Scientist: The target is a DUF1488 family protein from Pigmentiphaga litoralis: MTNQTAAGNTPVVDGTGVRFTLFHDTRGPVVVEIARSTLRRIFQARSDAPDDLLDAYVNHQARIHQVATVKVPSDGMLLLSDGDFASNPPNPSHS

The starting design is a 64-residue minibinder: SESLSKEERQMLRWILDQYENNLEILRRRGAPPEVAREAYEIFLEQLRAFRRFVRRRRRRRRRQ

The two are predicted to dock like this:
């Protein structure tokens, strides 16, 4: 039985988060995973349920892909977490 | 085609397959039209990245 998702079709939800792919202009095809906790905290997934994680991903694809494109991997899967989406300067009370 | 290698055609097919799968998910999830538009814009950027990738490989060959 052929599994279309396993044949390179993404996005895919797993125990770590949502895995997707992008084509990078110097690296070619790149596999990326955005952490479950990041989808919950940054992109406001309703729960840890796979469909809620997937909704958070698809509703924010443009921003997620933009950040992934800039974070070029050296090898293997690219991992995105909360820190990758902190676009603002440091907290004013901390500086 | 006249300008793409077998490997490059496989990469292009891969980009197309990912876009089609993305659209299928958006349809199943009932995503609003603006999300589908974003998916299309991502797809166009993937195609632009692919064109740059191919051009860089050709420039390297010409420089020998």
């Amino acid at each position: 039985m052929t599994n279309q998702t396993a044949a390179g079709n993404t996005p895919v939800v797993d125990g770590t988060g949502v895995r997707f792919t992008l084509f990078h202009d110097t690296r070619g095809p790149v596999v990326v995973e955005i952490a479950r906790s990041t989808l919950r905290r940054i992109f406001q997934a309703r729960s840890d349920a796979p469909d809620d994680l997937l909704d958070a991903y698809v509703n924010h694809q443009a921003r997620i892909h933009q950040v992934a494109t800039v974070k070029v991997p050296s090898d293997g899967m690219l991992l995105l977490s909360d820190g990758d989406f902190a676009s603002n300067p440091p907290n004013p009370s901390h500086s | 085609s006249e300008s793409l290698s077998k490997e490059e055609r496989q990469m292009l097919r891969w980009i197309l397959d990912q876009y089609e799968n993305n659209l299928e998910i958006l349809r199943r999830r009932g995503a609003p039209p603006e999300v589908a538009r974003e998916a299309y814009e991502i797809f166009l950027e993937q195609l632009r990245a692919f064109r740059r990738f191919v051009r860089r490989r050709r420039r390297r060959r010409r420089r020998q």

Where do they meet?

Colleague: The binder lays two helices across the target. Binder M11, W14, I15, A49, F50 and F53 gather around target F23, on a strand. Binder L26, V35, E38 and I42 follow the target's helical surface from V58 to H65. Binder R29 forms salt bridges with target D51 and D55, and binder R56 pairs with target D25. Every structure and binding effect we discuss is computed, not measured.

Scientist: With that as the working design, what does R13→Q in helix 1 do?

Colleague: The swap is predicted to be harmless. Neither side chain keeps in contact with the target, so this charge appears dispensable. With no gain, R13 stays.

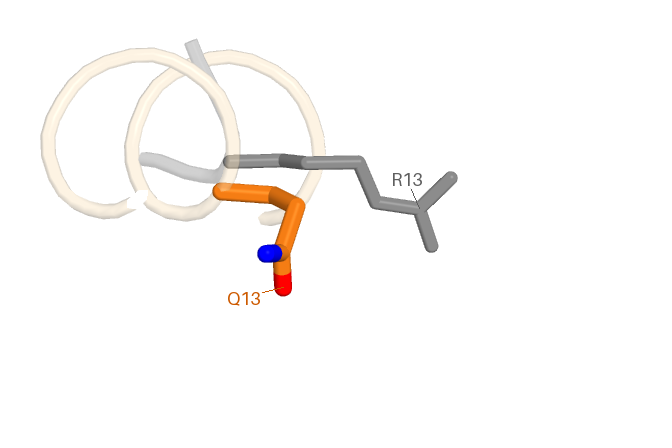
R13→Q is shown with the old side chain gray and the new one orange; target residues, blue in close-ups, are too distant to appear. Each close-up shows one of several predicted models, with close polar atoms joined by dashes; only those that persist from model to model count as bonds in the text.

Scientist: And E38→A, in helix 2?

Colleague: Predicted affinity is about the same. Glutamate rests against target A62, whereas alanine only grazes it, suggesting that this contact contributes little.

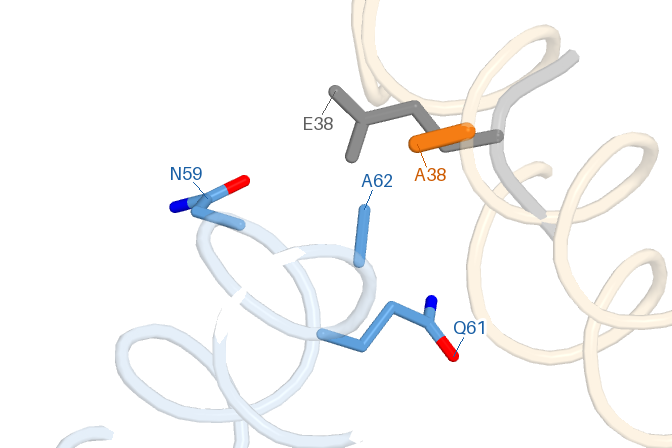
E38→A is shown beside target N59, Q61 and A62.

Scientist: What about V35→A, a turn earlier?

Colleague: Predicted affinity decreases. Valine reaches target N59, but alanine has no lasting contact, and binder I25 also loses target L54. Valine's branched side chain probably fills space that a lone methyl group cannot.

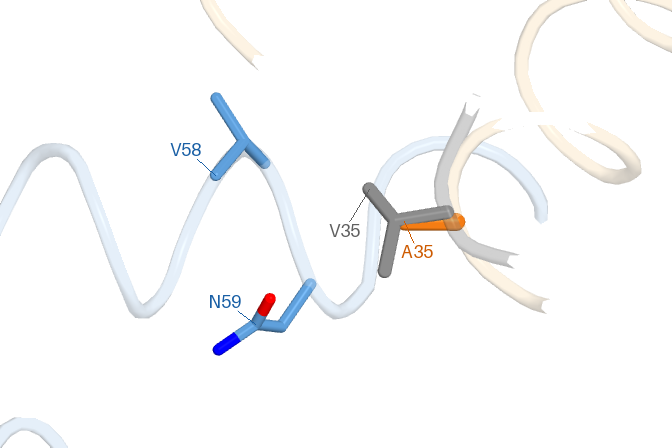
V35→A is shown with target V58 and N59.

Scientist: Suppose a mutant combines I25→V, R29→N and F53→I.

Colleague: The modelled interaction gets much weaker. Neutral N29 touches target D55 but cannot keep arginine's salt bridges. I53 retains only target D25, where the ring also covered F23, T26 and G28, and V25 trades target P11 for V58. Lost charge pairing and lost coverage could both matter.

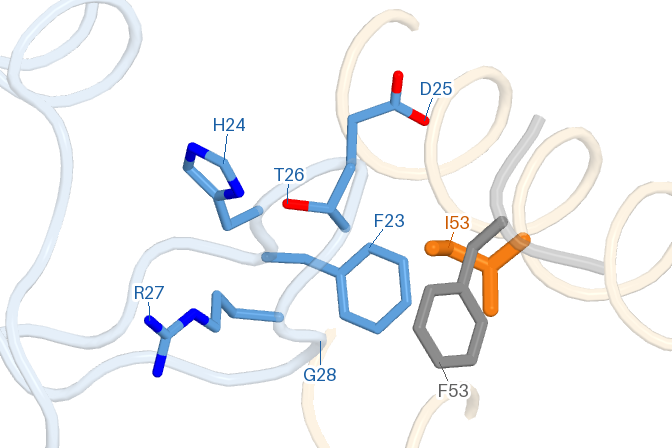
F53→I is shown against the target stretch from F23 to G28.

Scientist: How do E38→N, F53→W and R56→M fare?

Colleague: That mutant underperforms in silico. N38 still meets target A62, but the larger W53 ring loses target T26 and G28, and M56 gives up the salt bridge to target D25. I suspect the changes along that loop, though their effects cannot be separated.

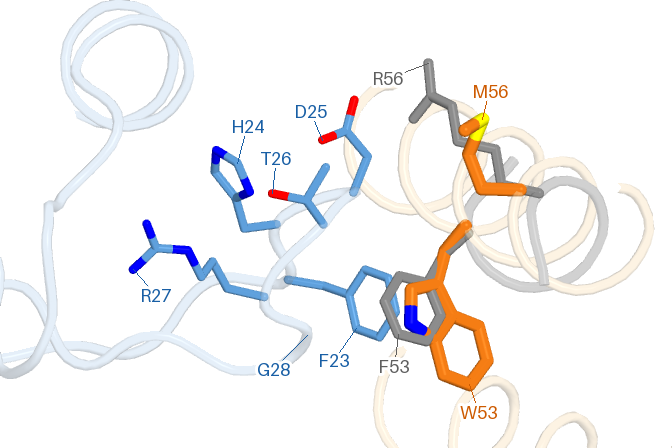
F53→W and R56→M are shown near target F23, D25, T26 and G28.

Scientist: What happens with N21→E, I42→H and A49→R?

Colleague: Predicted affinity decreases sharply. E21 touches target N9 but lacks asparagine's hydrogen bond to the target T10 backbone. H42 keeps target H65 while losing Q61 and A62. R49 leaves target F23, reaches T69 and pairs with D25, so a new salt bridge is no guarantee of a net gain.

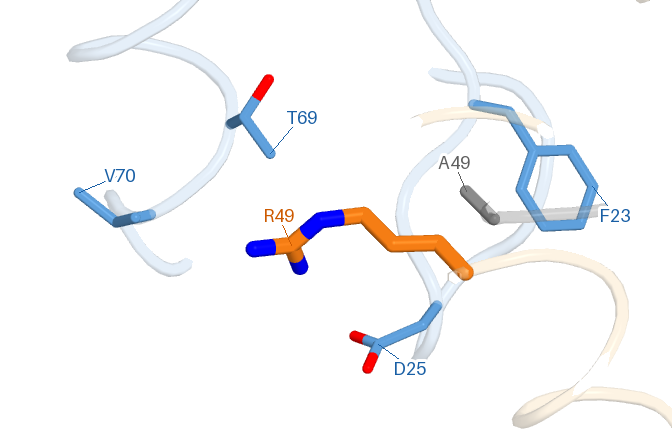
A49→R is shown among target F23, D25, T69 and V70.

Scientist: And E38→M, A49→L and F53→Y, all in helix 2?

Colleague: The combination is computed to be strongly unfavorable. M38 stays against target A62, and Y53 keeps the old ring's partners except target G28. L49 loses target F23 and meets T69 instead, hinting that a longer side chain does not fit where alanine sits.

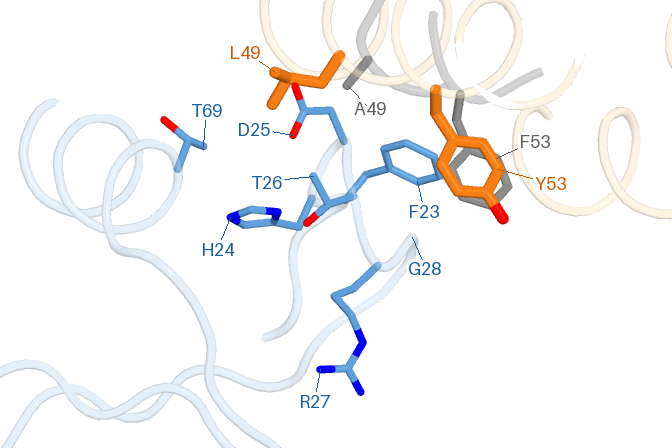
F53→Y and A49→L are shown with target F23 through G28 and T69.

Scientist: What comes of W14→F, N21→T and A49→Y?

Colleague: They underperform badly in silico. In helix 1, tryptophan's broad ring covers target T21, F23 and P29, while phenylalanine finds only A7. Binder T21 touches target T10 and P11 without the old backbone hydrogen bond, and binder R29 loses its salt bridge to target D51. Y49 keeps alanine's partners, so the visible losses lie elsewhere.

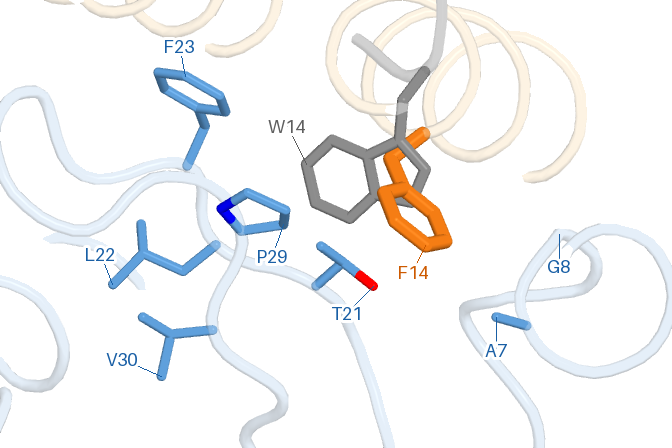
W14→F is shown near target A7, T21, F23 and P29.

Scientist: How about I15→V, I25→Y and I42→N?

Colleague: Together they are predicted to be very harmful. V15 still meets target F23, and Y25 loses target P11 but hydrogen-bonds to D55. N42 hydrogen-bonds to target H65 while leaving Q61 and A62. Polar groups must shed water to pair up, so the new bonds may not repay the lost nonpolar contact.

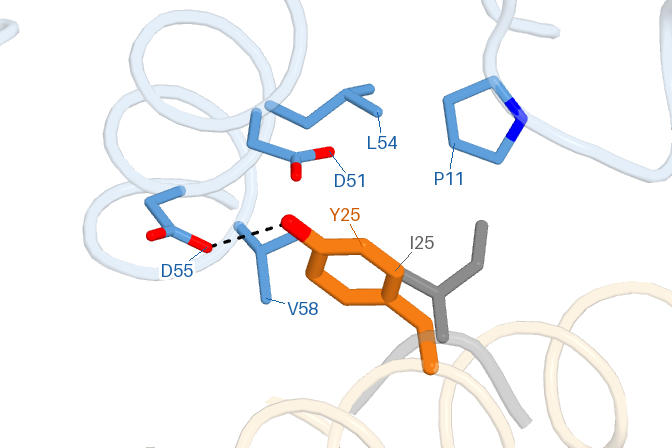
I25→Y is shown with target P11, L54, D55 and V58.

Scientist: What do N21→I, R29→H and F50→W give?

Colleague: The modelled interaction gets weaker. I21 lies against target N9 and T10, but its side chain cannot hydrogen-bond. H29, probably mostly uncharged, touches target L54 and D55 without salt bridges. W50 keeps target F23, so the lost polar interactions are a plausible cause.

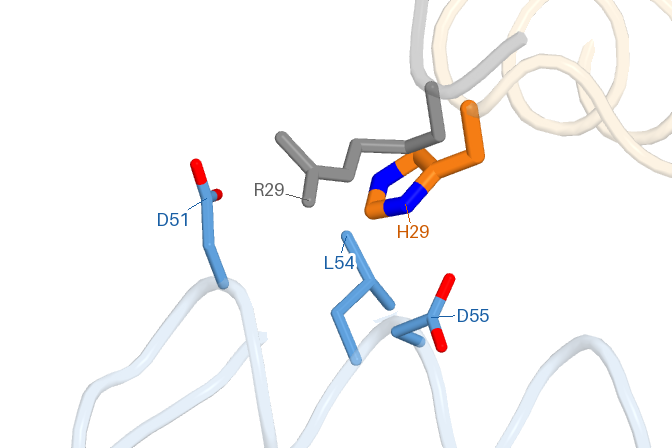
R29→H is shown beside target D51, L54 and D55.

Scientist: And I25→Y with R29→W and F53→A?

Colleague: There is a large decrease in predicted affinity. W29 leans on target L54 and D55 but offers the acidic patch no positive charge, and A53 falls out of contact altogether. Y25 exchanges target L54 for V58. Both ends of the interface lose interactions, so no single swap takes the blame.

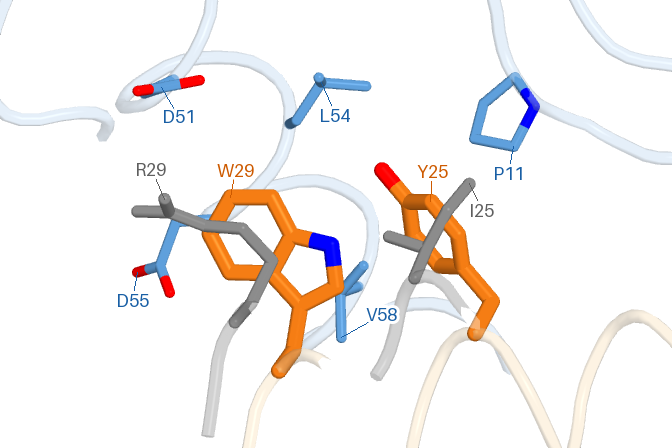
R29→W and I25→Y are shown with target P11, D51, L54, D55 and V58.

Scientist: What about Q18→K, E38→L and F53→Y?

Colleague: This mutant is computed to be roughly neutral and is not adopted. In helix 1, K18 loses glutamine's hydrogen bonds to target G8 and T10, but still bonds to T21 and now touches N9. L38 and Y53 preserve their predecessors' contacts, which may explain the tolerance.

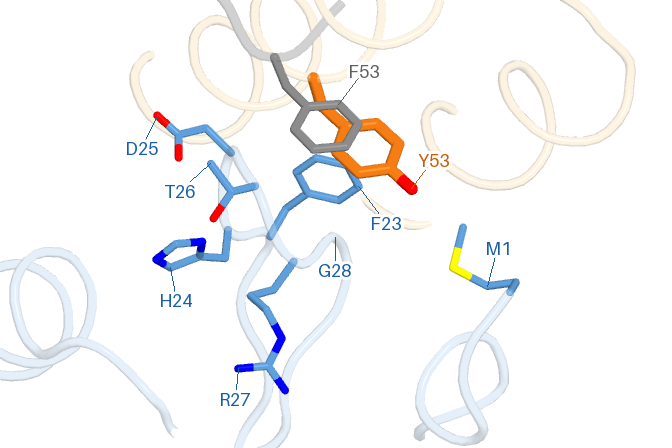
F53→Y is shown with target M1 and F23 through G28.

Scientist: What does I42→A do alone?

Colleague: The modelled interaction gets far weaker. Isoleucine nestles against target Q61, A62 and H65, and alanine holds none of them. Binder N21, I25 and Q46 lose contacts too. Nonpolar bulk here seems to help seat the whole binder, which fits the earlier mutants carrying histidine or asparagine at this position.

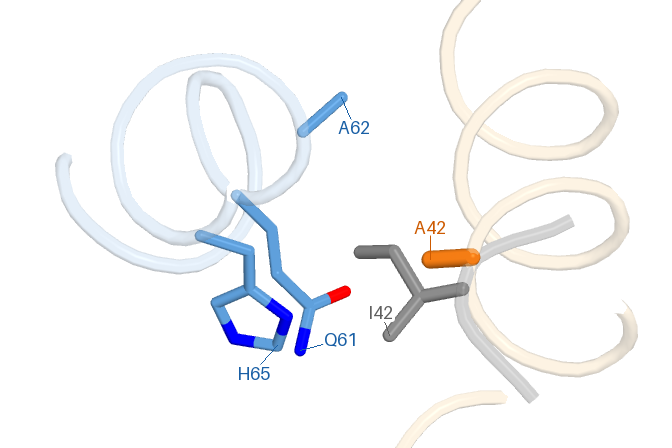
I42→A is shown facing target Q61, A62 and H65.

Scientist: And F53→Y by itself?

Colleague: It is predicted to be harmless, with no gain, so F53 stays. Tyrosine's similar ring covers the same target F23, D25, T26 and G28. Since position 38 also tolerates change, A49→L becomes the likeliest culprit in the earlier mutant combining it with E38→M and F53→Y.

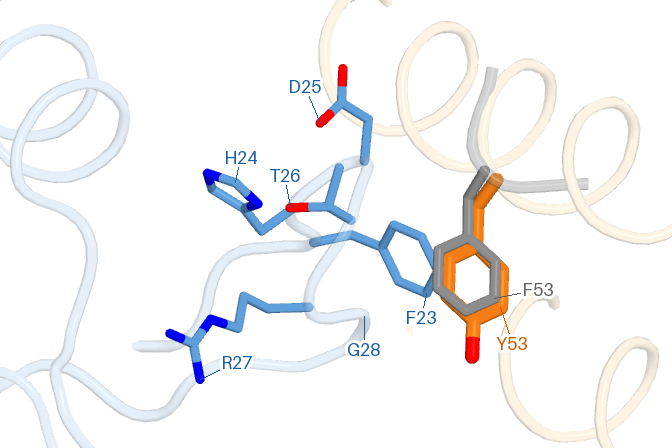
F53→Y is shown along target F23 through G28.

Scientist: How does a mutant with I15→S, A39→L and R56→E do?

Colleague: It underperforms severely in silico, and no reliable bound arrangement emerges, so contacts cannot explain it. In the working design, I15 touches target F23, A39 just brushes target Q61, and R56 pairs with target D25. Lost hydrophobic contact, crowding and charge repulsion are only possibilities.

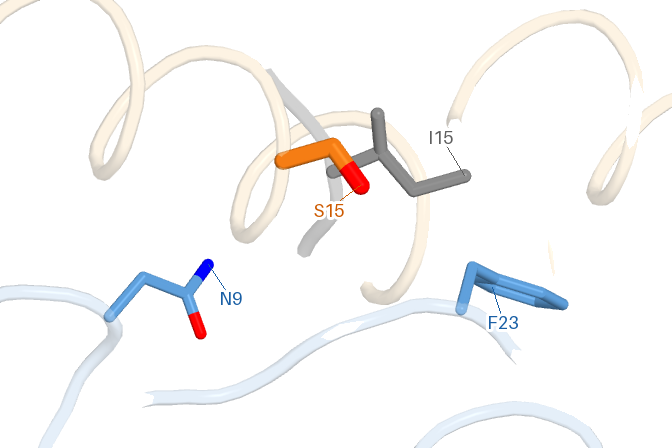
I15→S is shown near target N9 and F23.

Scientist: What about A49→S?

Colleague: The swap is computed to be unfavorable. Serine touches target F23 and D25 just as alanine does, so the contacts give no reason. Perhaps partly burying a hydroxyl without a partner is costly. Taken with the bulkier replacements, this suggests a preference for something small and nonpolar.

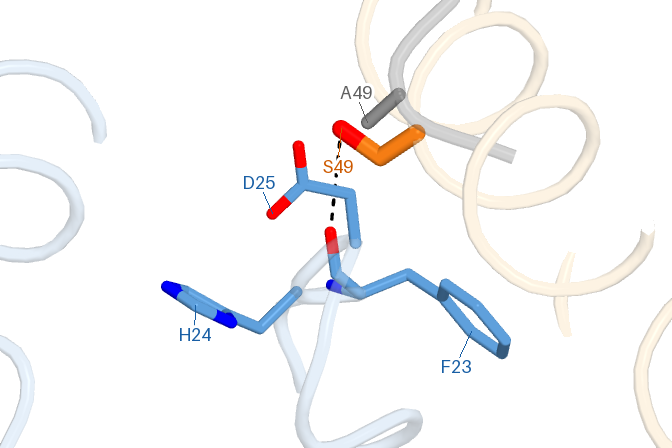
A49→S is shown beside target F23, H24 and D25.

Scientist: And N22→M, in helix 1?

Colleague: Predicted affinity increases. Asparagine's hydrogen bond to target Q61 gives way to methionine lying against target Y57 and V58. Binder V35 also gains contact with target V58 and a backbone hydrogen bond to Q61, although binder W14 loses target T21. A flexible, nonpolar side chain apparently suits this hydrophobic patch better than an amide. This mutant becomes the working design.

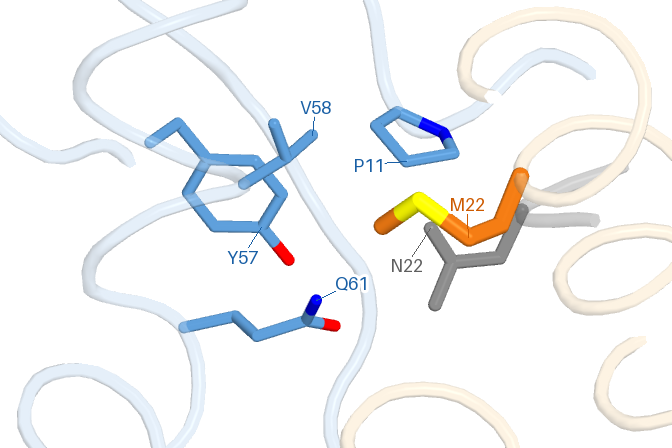
N22→M is shown among target P11, Y57, V58 and Q61.

Scientist: On that background, what does I42→L do?

Colleague: The modelled interaction is essentially unchanged. Leucine meets target Q61 and H65, as isoleucine does in this background, while contacts elsewhere are both gained and lost. Another aliphatic shape seems acceptable, but the working design keeps I42.

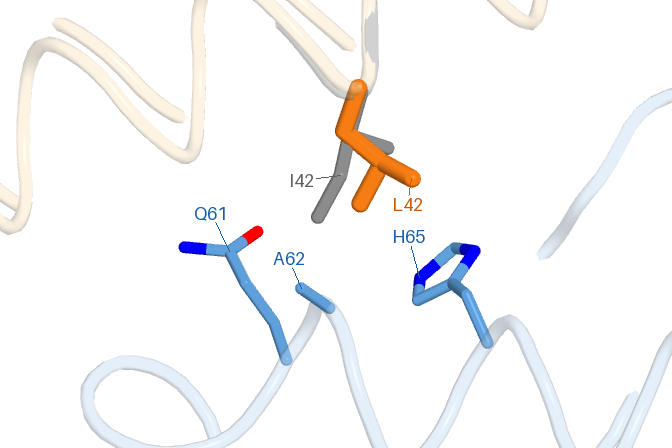
I42→L is shown with target Q61, A62 and H65.

Scientist: What happens with I42→V, E45→M and R55→E?

Colleague: That mutant outperforms the working design in silico and replaces it. V42 touches target A62 as well as Q61 and H65. Where E45 had no stable partner, M45 stretches along target A62, H65 and Q66, while position 55 stays out of contact. Binder M11 and W14 lose target P29. Methionine's added packing against the target helix is an appealing explanation, but no mutant isolates it.

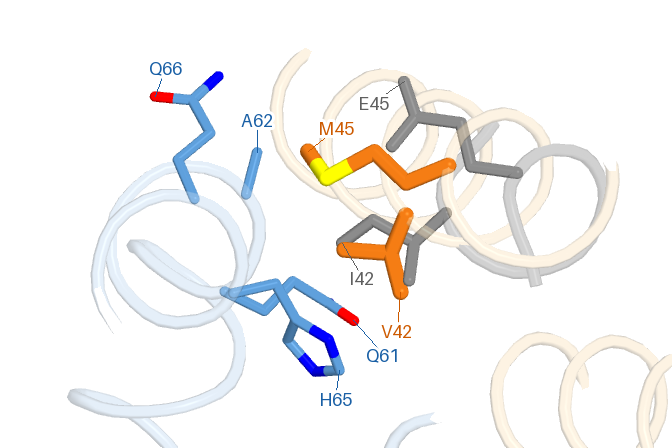
I42→V and E45→M are shown against target Q61, A62, H65 and Q66.

Scientist: Which design comes out best overall?

Colleague: The one carrying N22→M, I42→V, E45→M and R55→E. Its predicted affinity exceeds that of the start, and its interface is modelled with confidence. Its sequence is: SESLSKEERQMLRWILDQYENMLEILRRRGAPPEVAREAYEVFLMQLRAFRRFVERRRRRRRRQ

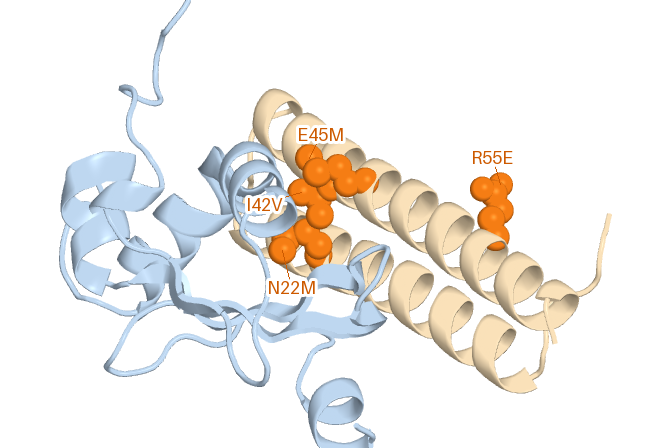
The final complex is shown with the target pale blue, the binder pale orange and side chains that differ from the start as orange spheres.

Scientist: So what does this target want from a binder?

Colleague: The predictions favor nonpolar side chains along the target's helical surface: methionine at binder position 22, valine over alanine at 35, and isoleucine, leucine or valine at 42, with valine seen only alongside M45 and E55. Beside target F23, they favor alanine at binder position 49 and accept phenylalanine or tyrosine at 53.

With less certainty, because the evidence comes from combined swaps, they favor methionine at 45, keeping binder W14, N21 and I25, and keeping arginines at 29 and 56 opposite the target's aspartates. Binder positions 13 and 38 look permissive. The predictions argue against trimming 35 or 42 to alanine or putting serine at 49, and probably against polar residues at 42, bulk at 49, and giving up the ring at 53 or the charge pairs at either end.